Mutating a minibinder against a bacterial Activator of Hsp90 ATPase homologue protein

The target was a bacterial Activator of Hsp90 ATPase homologue 1/2-like C-terminal domain-containing protein, or possibly one domain of it: MKNRTTVERKSERETVVTRTFNAPARIVFEAWTKPELFKKWWVPKSMGMTLVSCEMDVRTGGTYRLVFGQGMAFFGRYTEVTPHSRLVWTNEEGGDDASVTTVTFEEKEGKTLLVVSELYPSKEALDAAGGAAEALVETFQQLDELLVTLGASAGRA

The starting design was a 75-residue minibinder: RRLSRREREEAIREAAERFRRGMEERARRFGLPSFDPDNFDPGAMTADDVRRFAQKYKYAALPLALEFLEVLLAQ

The site combined a hydrophobic patch (target W42, V43, P44, M47, M49, F68, M72, F74 and A135) with a stretch of alanines and glycines from A128 to A132. Polar target residues included Q70, E93, E124 and D127. The binder met this surface mainly with helices 2 and 3 and the short loop between them, while helix 1 and the following loop lay against target D127, G130 and G131.

All structures and effects described here came from computation, and none was measured in an experiment. Each variant was made from the incumbent, meaning the best design up to that point, and mutations always refer to the binder.

1. K56V made predicted binding weaker. In helix 2, the lysine had rested against target A128, which the shorter valine hardly reached. New contacts from binder R51 to target G71 and from binder L69 to target M72 did not compensate. The lost reach may have mattered, as may the modest helix propensity of a beta-branched residue. The starting design remained the incumbent.

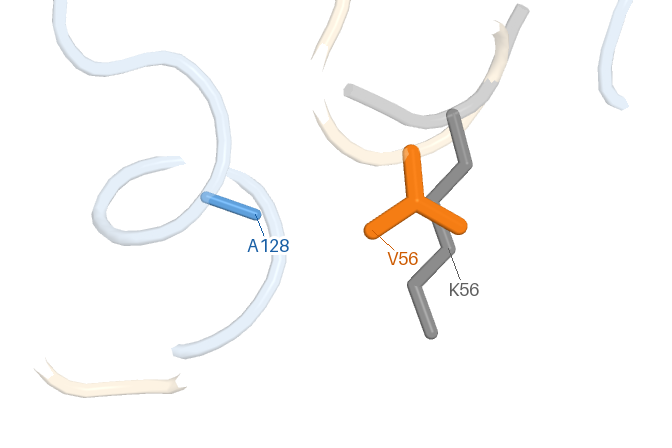
K56V beside target A128, with the old side chain in gray, the new one in orange and target residues in blue. Dashes in these pictures mark polar contacts in a single prediction; the text counts only contacts that most of the models share.

2. A60G+L69F ranked far worse and was dropped. Both positions were in helix 3, where A60 had only grazed target G130 and L69 had leaned on target Q70. The variant could not be placed reliably on the target, so there were no new contacts to explain the result. Glycine can loosen a helix and phenylalanine needs more room than leucine, but neither effect was isolated.

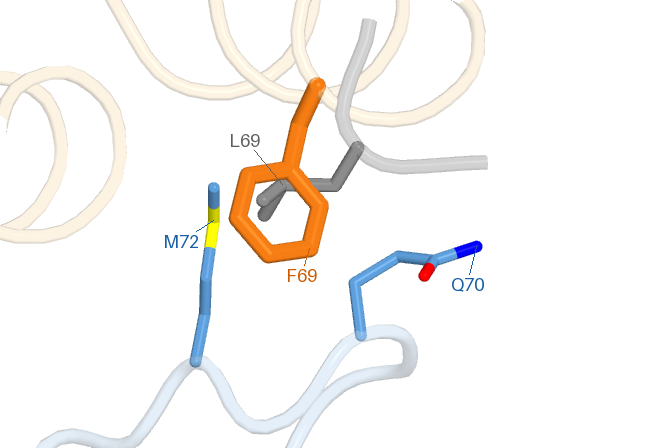
L69F with target Q70 and M72.

3. K58N was predicted to be tolerated, ranking about level with the incumbent. The lysine, in the loop between helices 2 and 3, had formed a salt bridge with target E93. Asparagine gave that up and merely brushed target F74. The charge pair therefore seemed to contribute little in this background, as is common for salt bridges that compete with water. With no gain, K58 stayed.

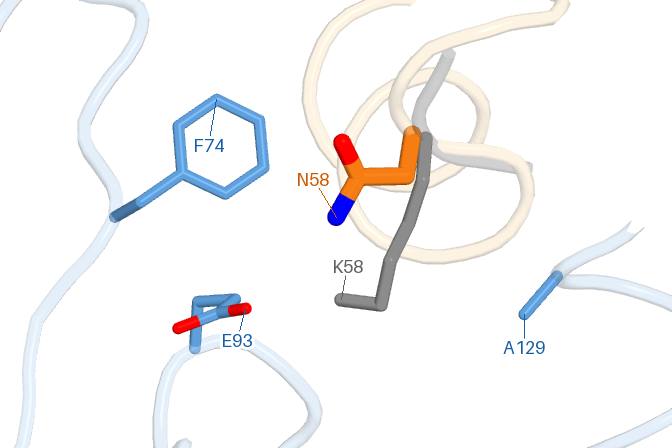
K58N with target F74, E93 and A129.

4. With L69Q, predicted affinity fell. Glutamine kept this helix 3 position against target Q70 and also reached M72, but binder R51 lost its hydrogen bond to the backbone of target Q70. That loss, or the cost of partly burying an amide beside methionine, may have outweighed the added contact. The leucine was retained.

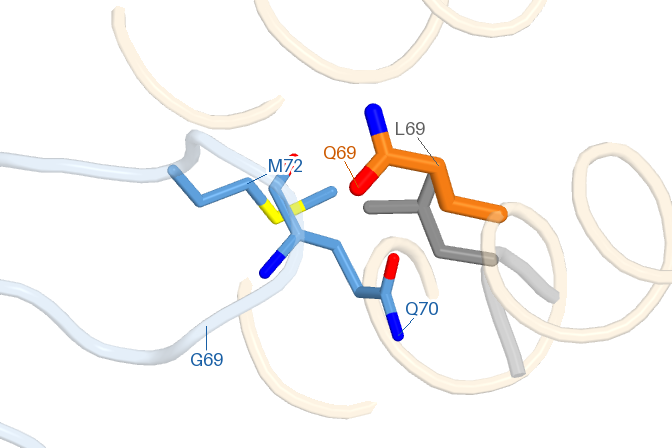
L69Q with target G69, Q70 and M72.

5. Y59L was predicted to diminish binding sharply. From the loop before helix 3, the tyrosine had spanned target P44, M47, G131 and A135. Leucine kept M47 and picked up F74 but let go of the rest. Hydrophobicity alone was apparently insufficient here, and the smaller aliphatic side chain probably left too much of the patch uncovered. The incumbent did not change.

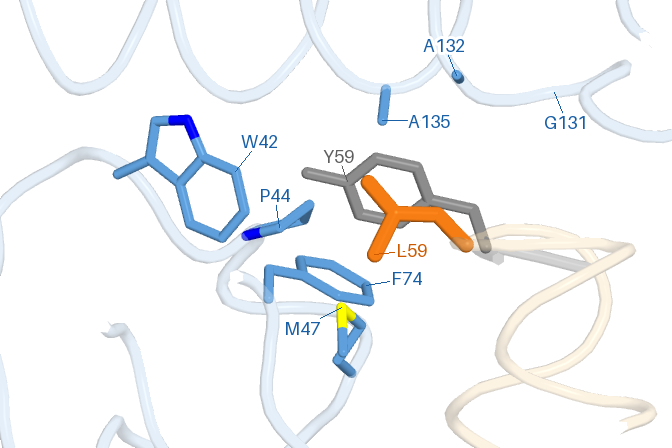
Y59L among target W42, P44, M47, F74, G131, A132 and A135.

6. S34N+Y59W gave stronger predicted binding and became the incumbent. Tryptophan retained target P44, M47 and A135, left G131, and extended to W42, V43, M49, F68 and F74. Position 34, in the loop after helix 1, stayed at the fringe near target E124 and D127. The gain came despite some losses, including the hydrogen bond from binder Q55 to the backbone of target A73. Fuller coverage of the hydrophobic patch by the indole was the likelier cause, although neither mutation was tested alone.

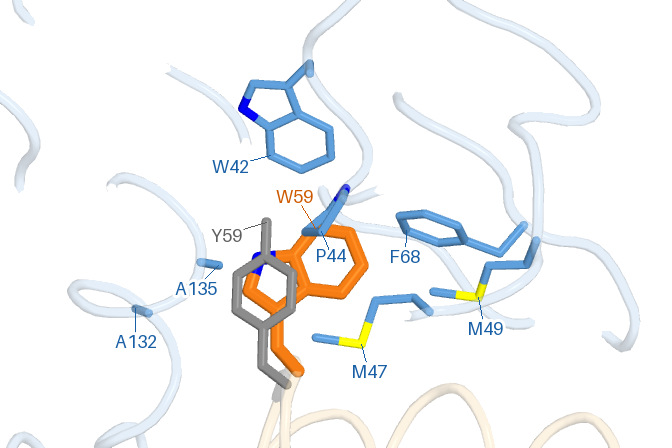
Y59W among target W42, P44, M47, M49, F68, A132 and A135.

7. R21D+Y57H was predicted to boost binding, and both mutations were carried forward. At the end of helix 2, Y57 had simply rested on target A128. Histidine kept that contact and hydrogen bonded to the A128 backbone, while its own backbone bonded to that of target G130. Small residues leave their main chain accessible, which may explain why a compact polar ring suited this stretch. Position 21 in helix 1 had no persistent target contact before or after, though an indirect contribution could not be excluded.

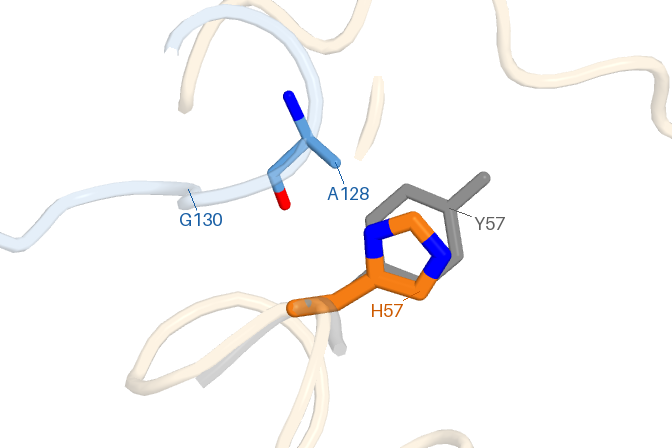
Y57H with target A128 and G130.

8. Predicted affinity rose with F30Y, which became the new incumbent. This helix 1 ring had touched target M47, G130 and G131, and as tyrosine it kept only the glycines. No hydrogen bond from the added hydroxyl to the target appeared, so the local contacts did not explain the gain. Elsewhere, binder A54 and Q55 settled against target M72, and Q55 also met target F74, suggesting a small shift in how helix 2 sat.

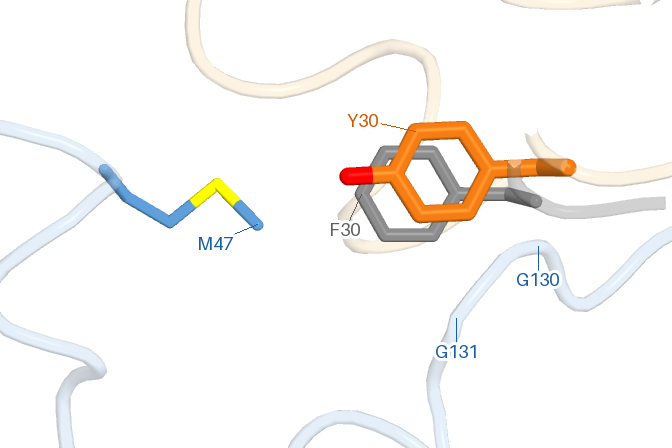
F30Y with target M47, G130 and G131.

9. L32Y+L66P ranked worse and was not kept. In helix 3, L66 had covered target M49, F68 and M72. Proline held only M72 of these, though its backbone made a hydrogen bond to target Q70. In the loop after helix 1, Y32 added target D127 to the existing A128 contact. Lost hydrophobic packing and the strain of proline within a helix were plausible causes, but the tyrosine's share was unknown.

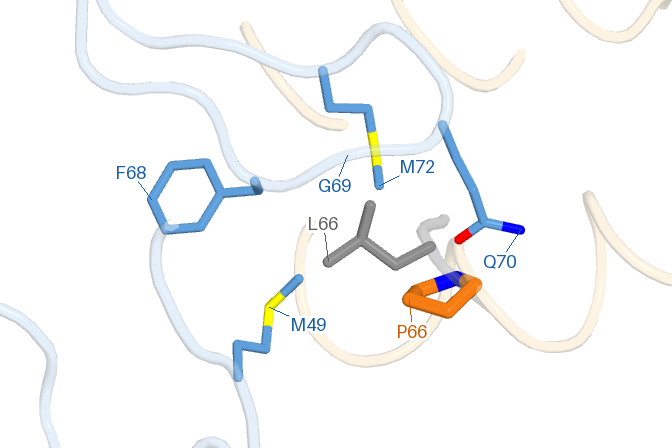
L66P with target M49, F68, G69, Q70 and M72.

10. K58V+A60I was predicted to be severely damaging, and the incumbent stood. Valine exchanged the salt bridge to target E93 and the contact with A129 for packing against F74. Isoleucine still touched target G130, but the main-chain hydrogen bonds to that glycine from binder positions 60 and 57 both disappeared. Since the salt bridge had seemed dispensable with K58N, albeit in an earlier background, the likelier problem was bulk at position 60 pushing the backbones apart.

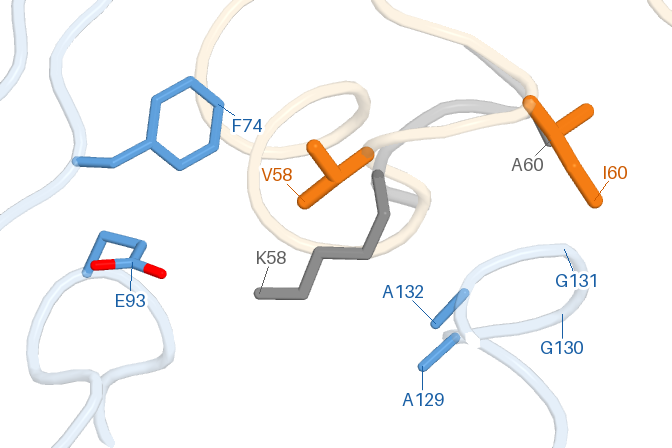
K58V+A60I with target F74, E93, A129, G130, G131 and A132.

11. Predicted binding was weaker with P63L. The proline, early in helix 3, had sat against target M47 and M49, whereas leucine reached only M49. Binder Q55 also came away from target M72 and F74. The compact ring may have fitted the methionines better or helped set the local backbone shape, and it was retained.

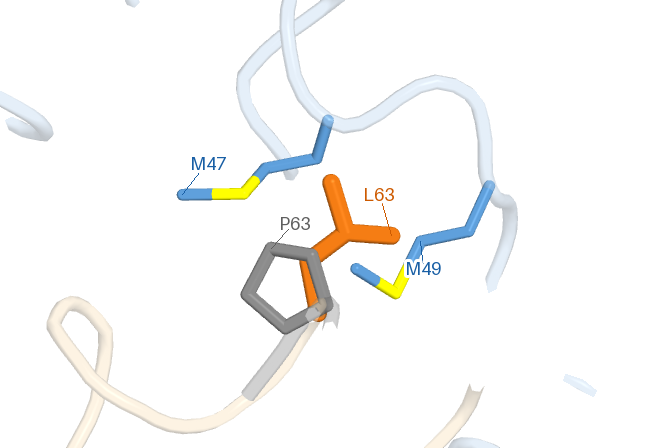
P63L with target M47 and M49.

12. P63V ranked worse than the incumbent. Valine preserved the contacts with target M47 and M49, so losing M47 could not account for both results at this position. Binder Q55 again left target M72 and F74, and this time also lost its hydrogen bond to the A73 backbone. Taken together, the two variants suggested that proline mattered for its geometry as well as its packing. P63 stayed.

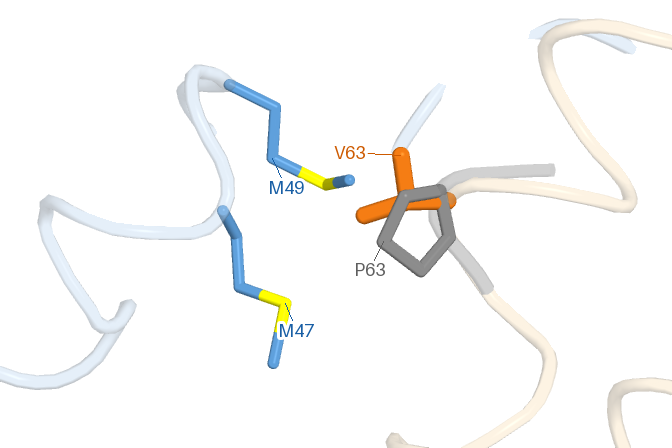
P63V with target M47 and M49.

13. E70Q+L73T left predicted affinity essentially unchanged. Both positions lay late in helix 3 and faced target Q70. The binder's new glutamine touched it as the glutamate had, while threonine replaced leucine's packing with a hydrogen bond. A bond at this probably exposed edge may have been worth little more than the bonds to water it displaced. Neither mutation was adopted.

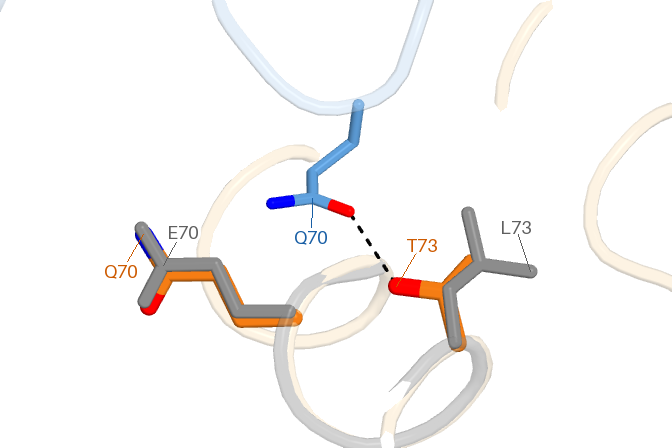
E70Q+L73T beside target Q70.

14. With W59F+L66F, predicted affinity fell steeply, and the pair was discarded. F59 kept target W42, P44, M47 and A135 and added F74, but lost V43, M49, F68 and the main-chain bond to G130. F66 kept target M49 and M72 while trading F68 for G69 and Q70. Neither position now touched target F68. One ring may have been too small and the other poorly shaped, although their effects could not be separated.

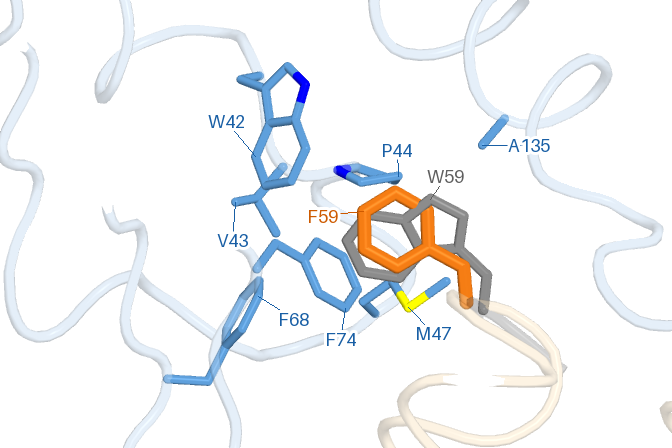
W59F among target W42, V43, P44, M47, F68, F74 and A135.

15. R26F+H57F made predicted binding much weaker. F57 still lay against target A128, but its ring could not hydrogen bond to that residue's backbone, and the main-chain bond to G130 went too. In helix 1, R26 had only skimmed target M47. F26 moved onto target G131, while binder Y30 lost both G130 and G131. The missing hydrogen bonds, displacement of Y30, or both could have been responsible. The incumbent was unchanged.

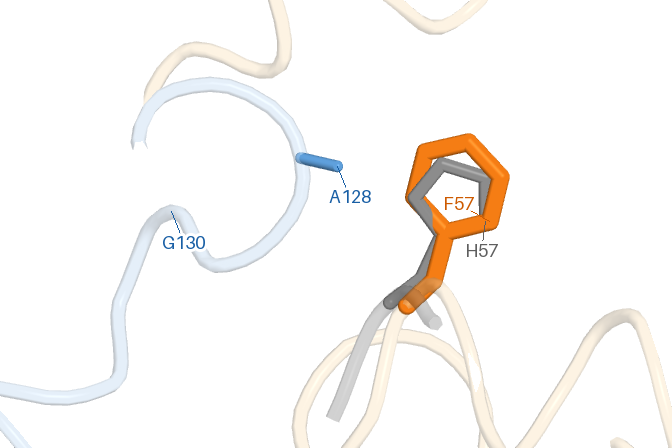
H57F with target A128 and G130.

16. W59H+L62F ranked far worse and was set aside. Histidine kept target M47, A135 and the main-chain bond to G130, but lay toward G131 and A132, abandoning W42, V43, P44, M49 and F68. In helix 3, F62 touched the same target residues as leucine had: M49, F68, M72 and F74. This pointed to the smaller, more polar ring at position 59, although F62 might have contributed to binder R51, A54 and Q55 all losing target M72.

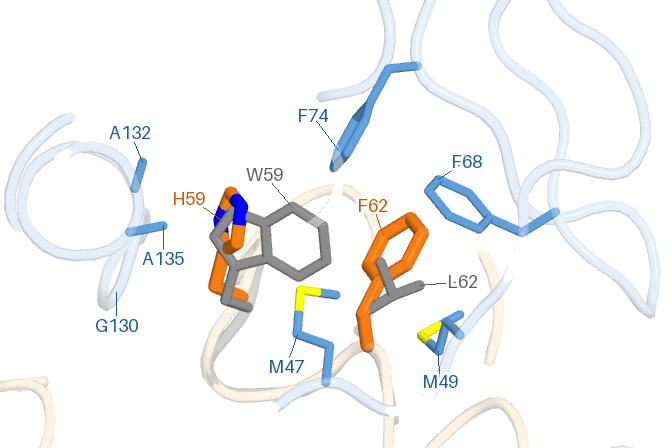
W59H+L62F with target M47, M49, F68, F74, G130, A132 and A135.

17. A60G+L66F was predicted to diminish binding greatly. Alanine had nestled against target G130 with a hydrogen bond between their backbones, whereas glycine made only glancing contact. F66 again swapped target F68 for Q70 while holding M49 and M72. Each mutation had now appeared in two pairs that ranked far worse, casting suspicion on both without isolating either. A60 and L66 were kept.

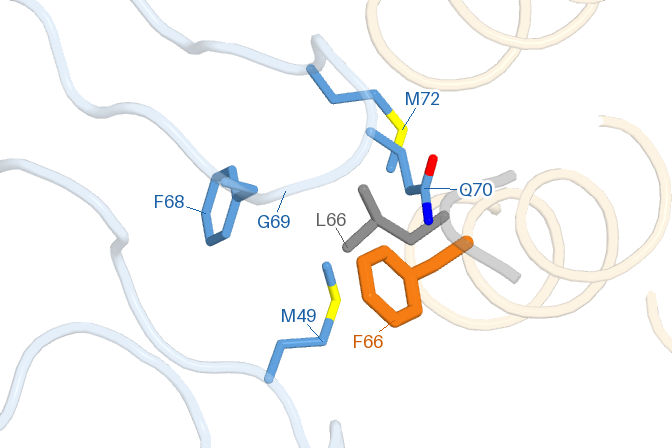
L66F with target M49, F68, G69, Q70 and M72.

18. Q55L+L73Y was predicted to be damaging and was not carried forward. In helix 2, leucine maintained contact with target F74 and E93 but lost M72 and the hydrogen bond to the A73 backbone. Y73 rested on target Q70 just as leucine had. An amide able to pair with the target strand probably suited position 55 better than a hydrocarbon, though the tyrosine could also have carried a cost.

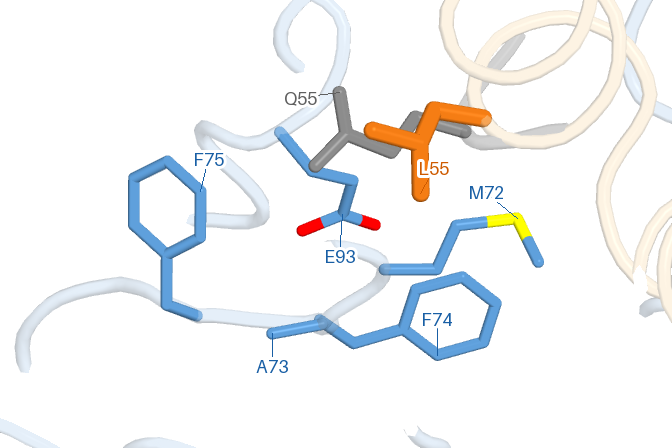
Q55L with target M72, A73, F74, F75 and E93.

19. Predicted affinity fell with P33L+E70I, leaving the incumbent in place. Loop position 33 still touched target D127, and position 70 in helix 3 still touched target Q70, so the direct contacts offered no explanation. Elsewhere, binder L32 lost target A128, and binder Q55 lost target M72 and its bond to A73. Removing proline may have loosened the loop, but this remained a guess.

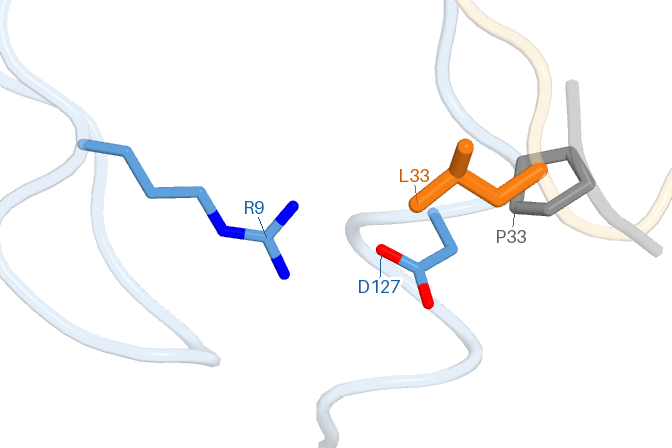
P33L with target R9 and D127.

The best design overall was variant 8, which carried R21D+F30Y+S34N+Y57H+Y59W. It ranked far better than the start, and its interface was predicted with confidence.

Final sequence: RRLSRREREEAIREAAERFRDGMEERARRYGLPNFDPDNFDPGAMTADDVRRFAQKHKWAALPLALEFLEVLLAQ

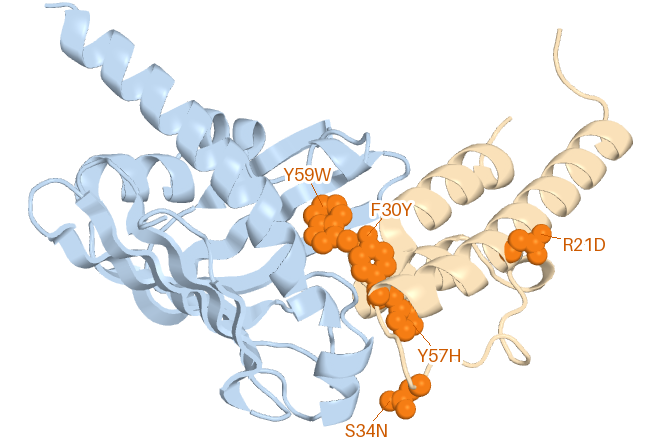
The whole final complex, with the target in pale blue, the binder in pale orange and side chains that differ from the start as orange spheres.

For this target, the predictions favored a large aromatic anchor on the hydrophobic patch. Tryptophan at binder position 59 covered target W42, V43, P44, M47, M49, F68 and A135, and every variant with leucine, phenylalanine or histidine there ranked far worse, the latter two alongside a second mutation. Next to it, the preferred design used leucines at 62 and 66 against target M49, F68 and M72, and proline at 63 against target M47 and M49.

Along target A128 to G131, the predictions favored close approach and backbone hydrogen bonds, with histidine at binder position 57, a small alanine at 60, tyrosine at 30 and lysine over valine at 56. Glutamine at 55 supplied a further bond to the backbone of target A73, and leucine was preferred to glutamine at 69. Binder positions 58, 70 and 73 accepted neutral polar replacements with little predicted change. The changes to avoid, with less certainty where mutations came only in pairs, were shrinking the anchor, putting phenylalanine at 57, 62 or 66, placing glycine or a bulky residue at 60, replacing P63, and introducing proline at 66.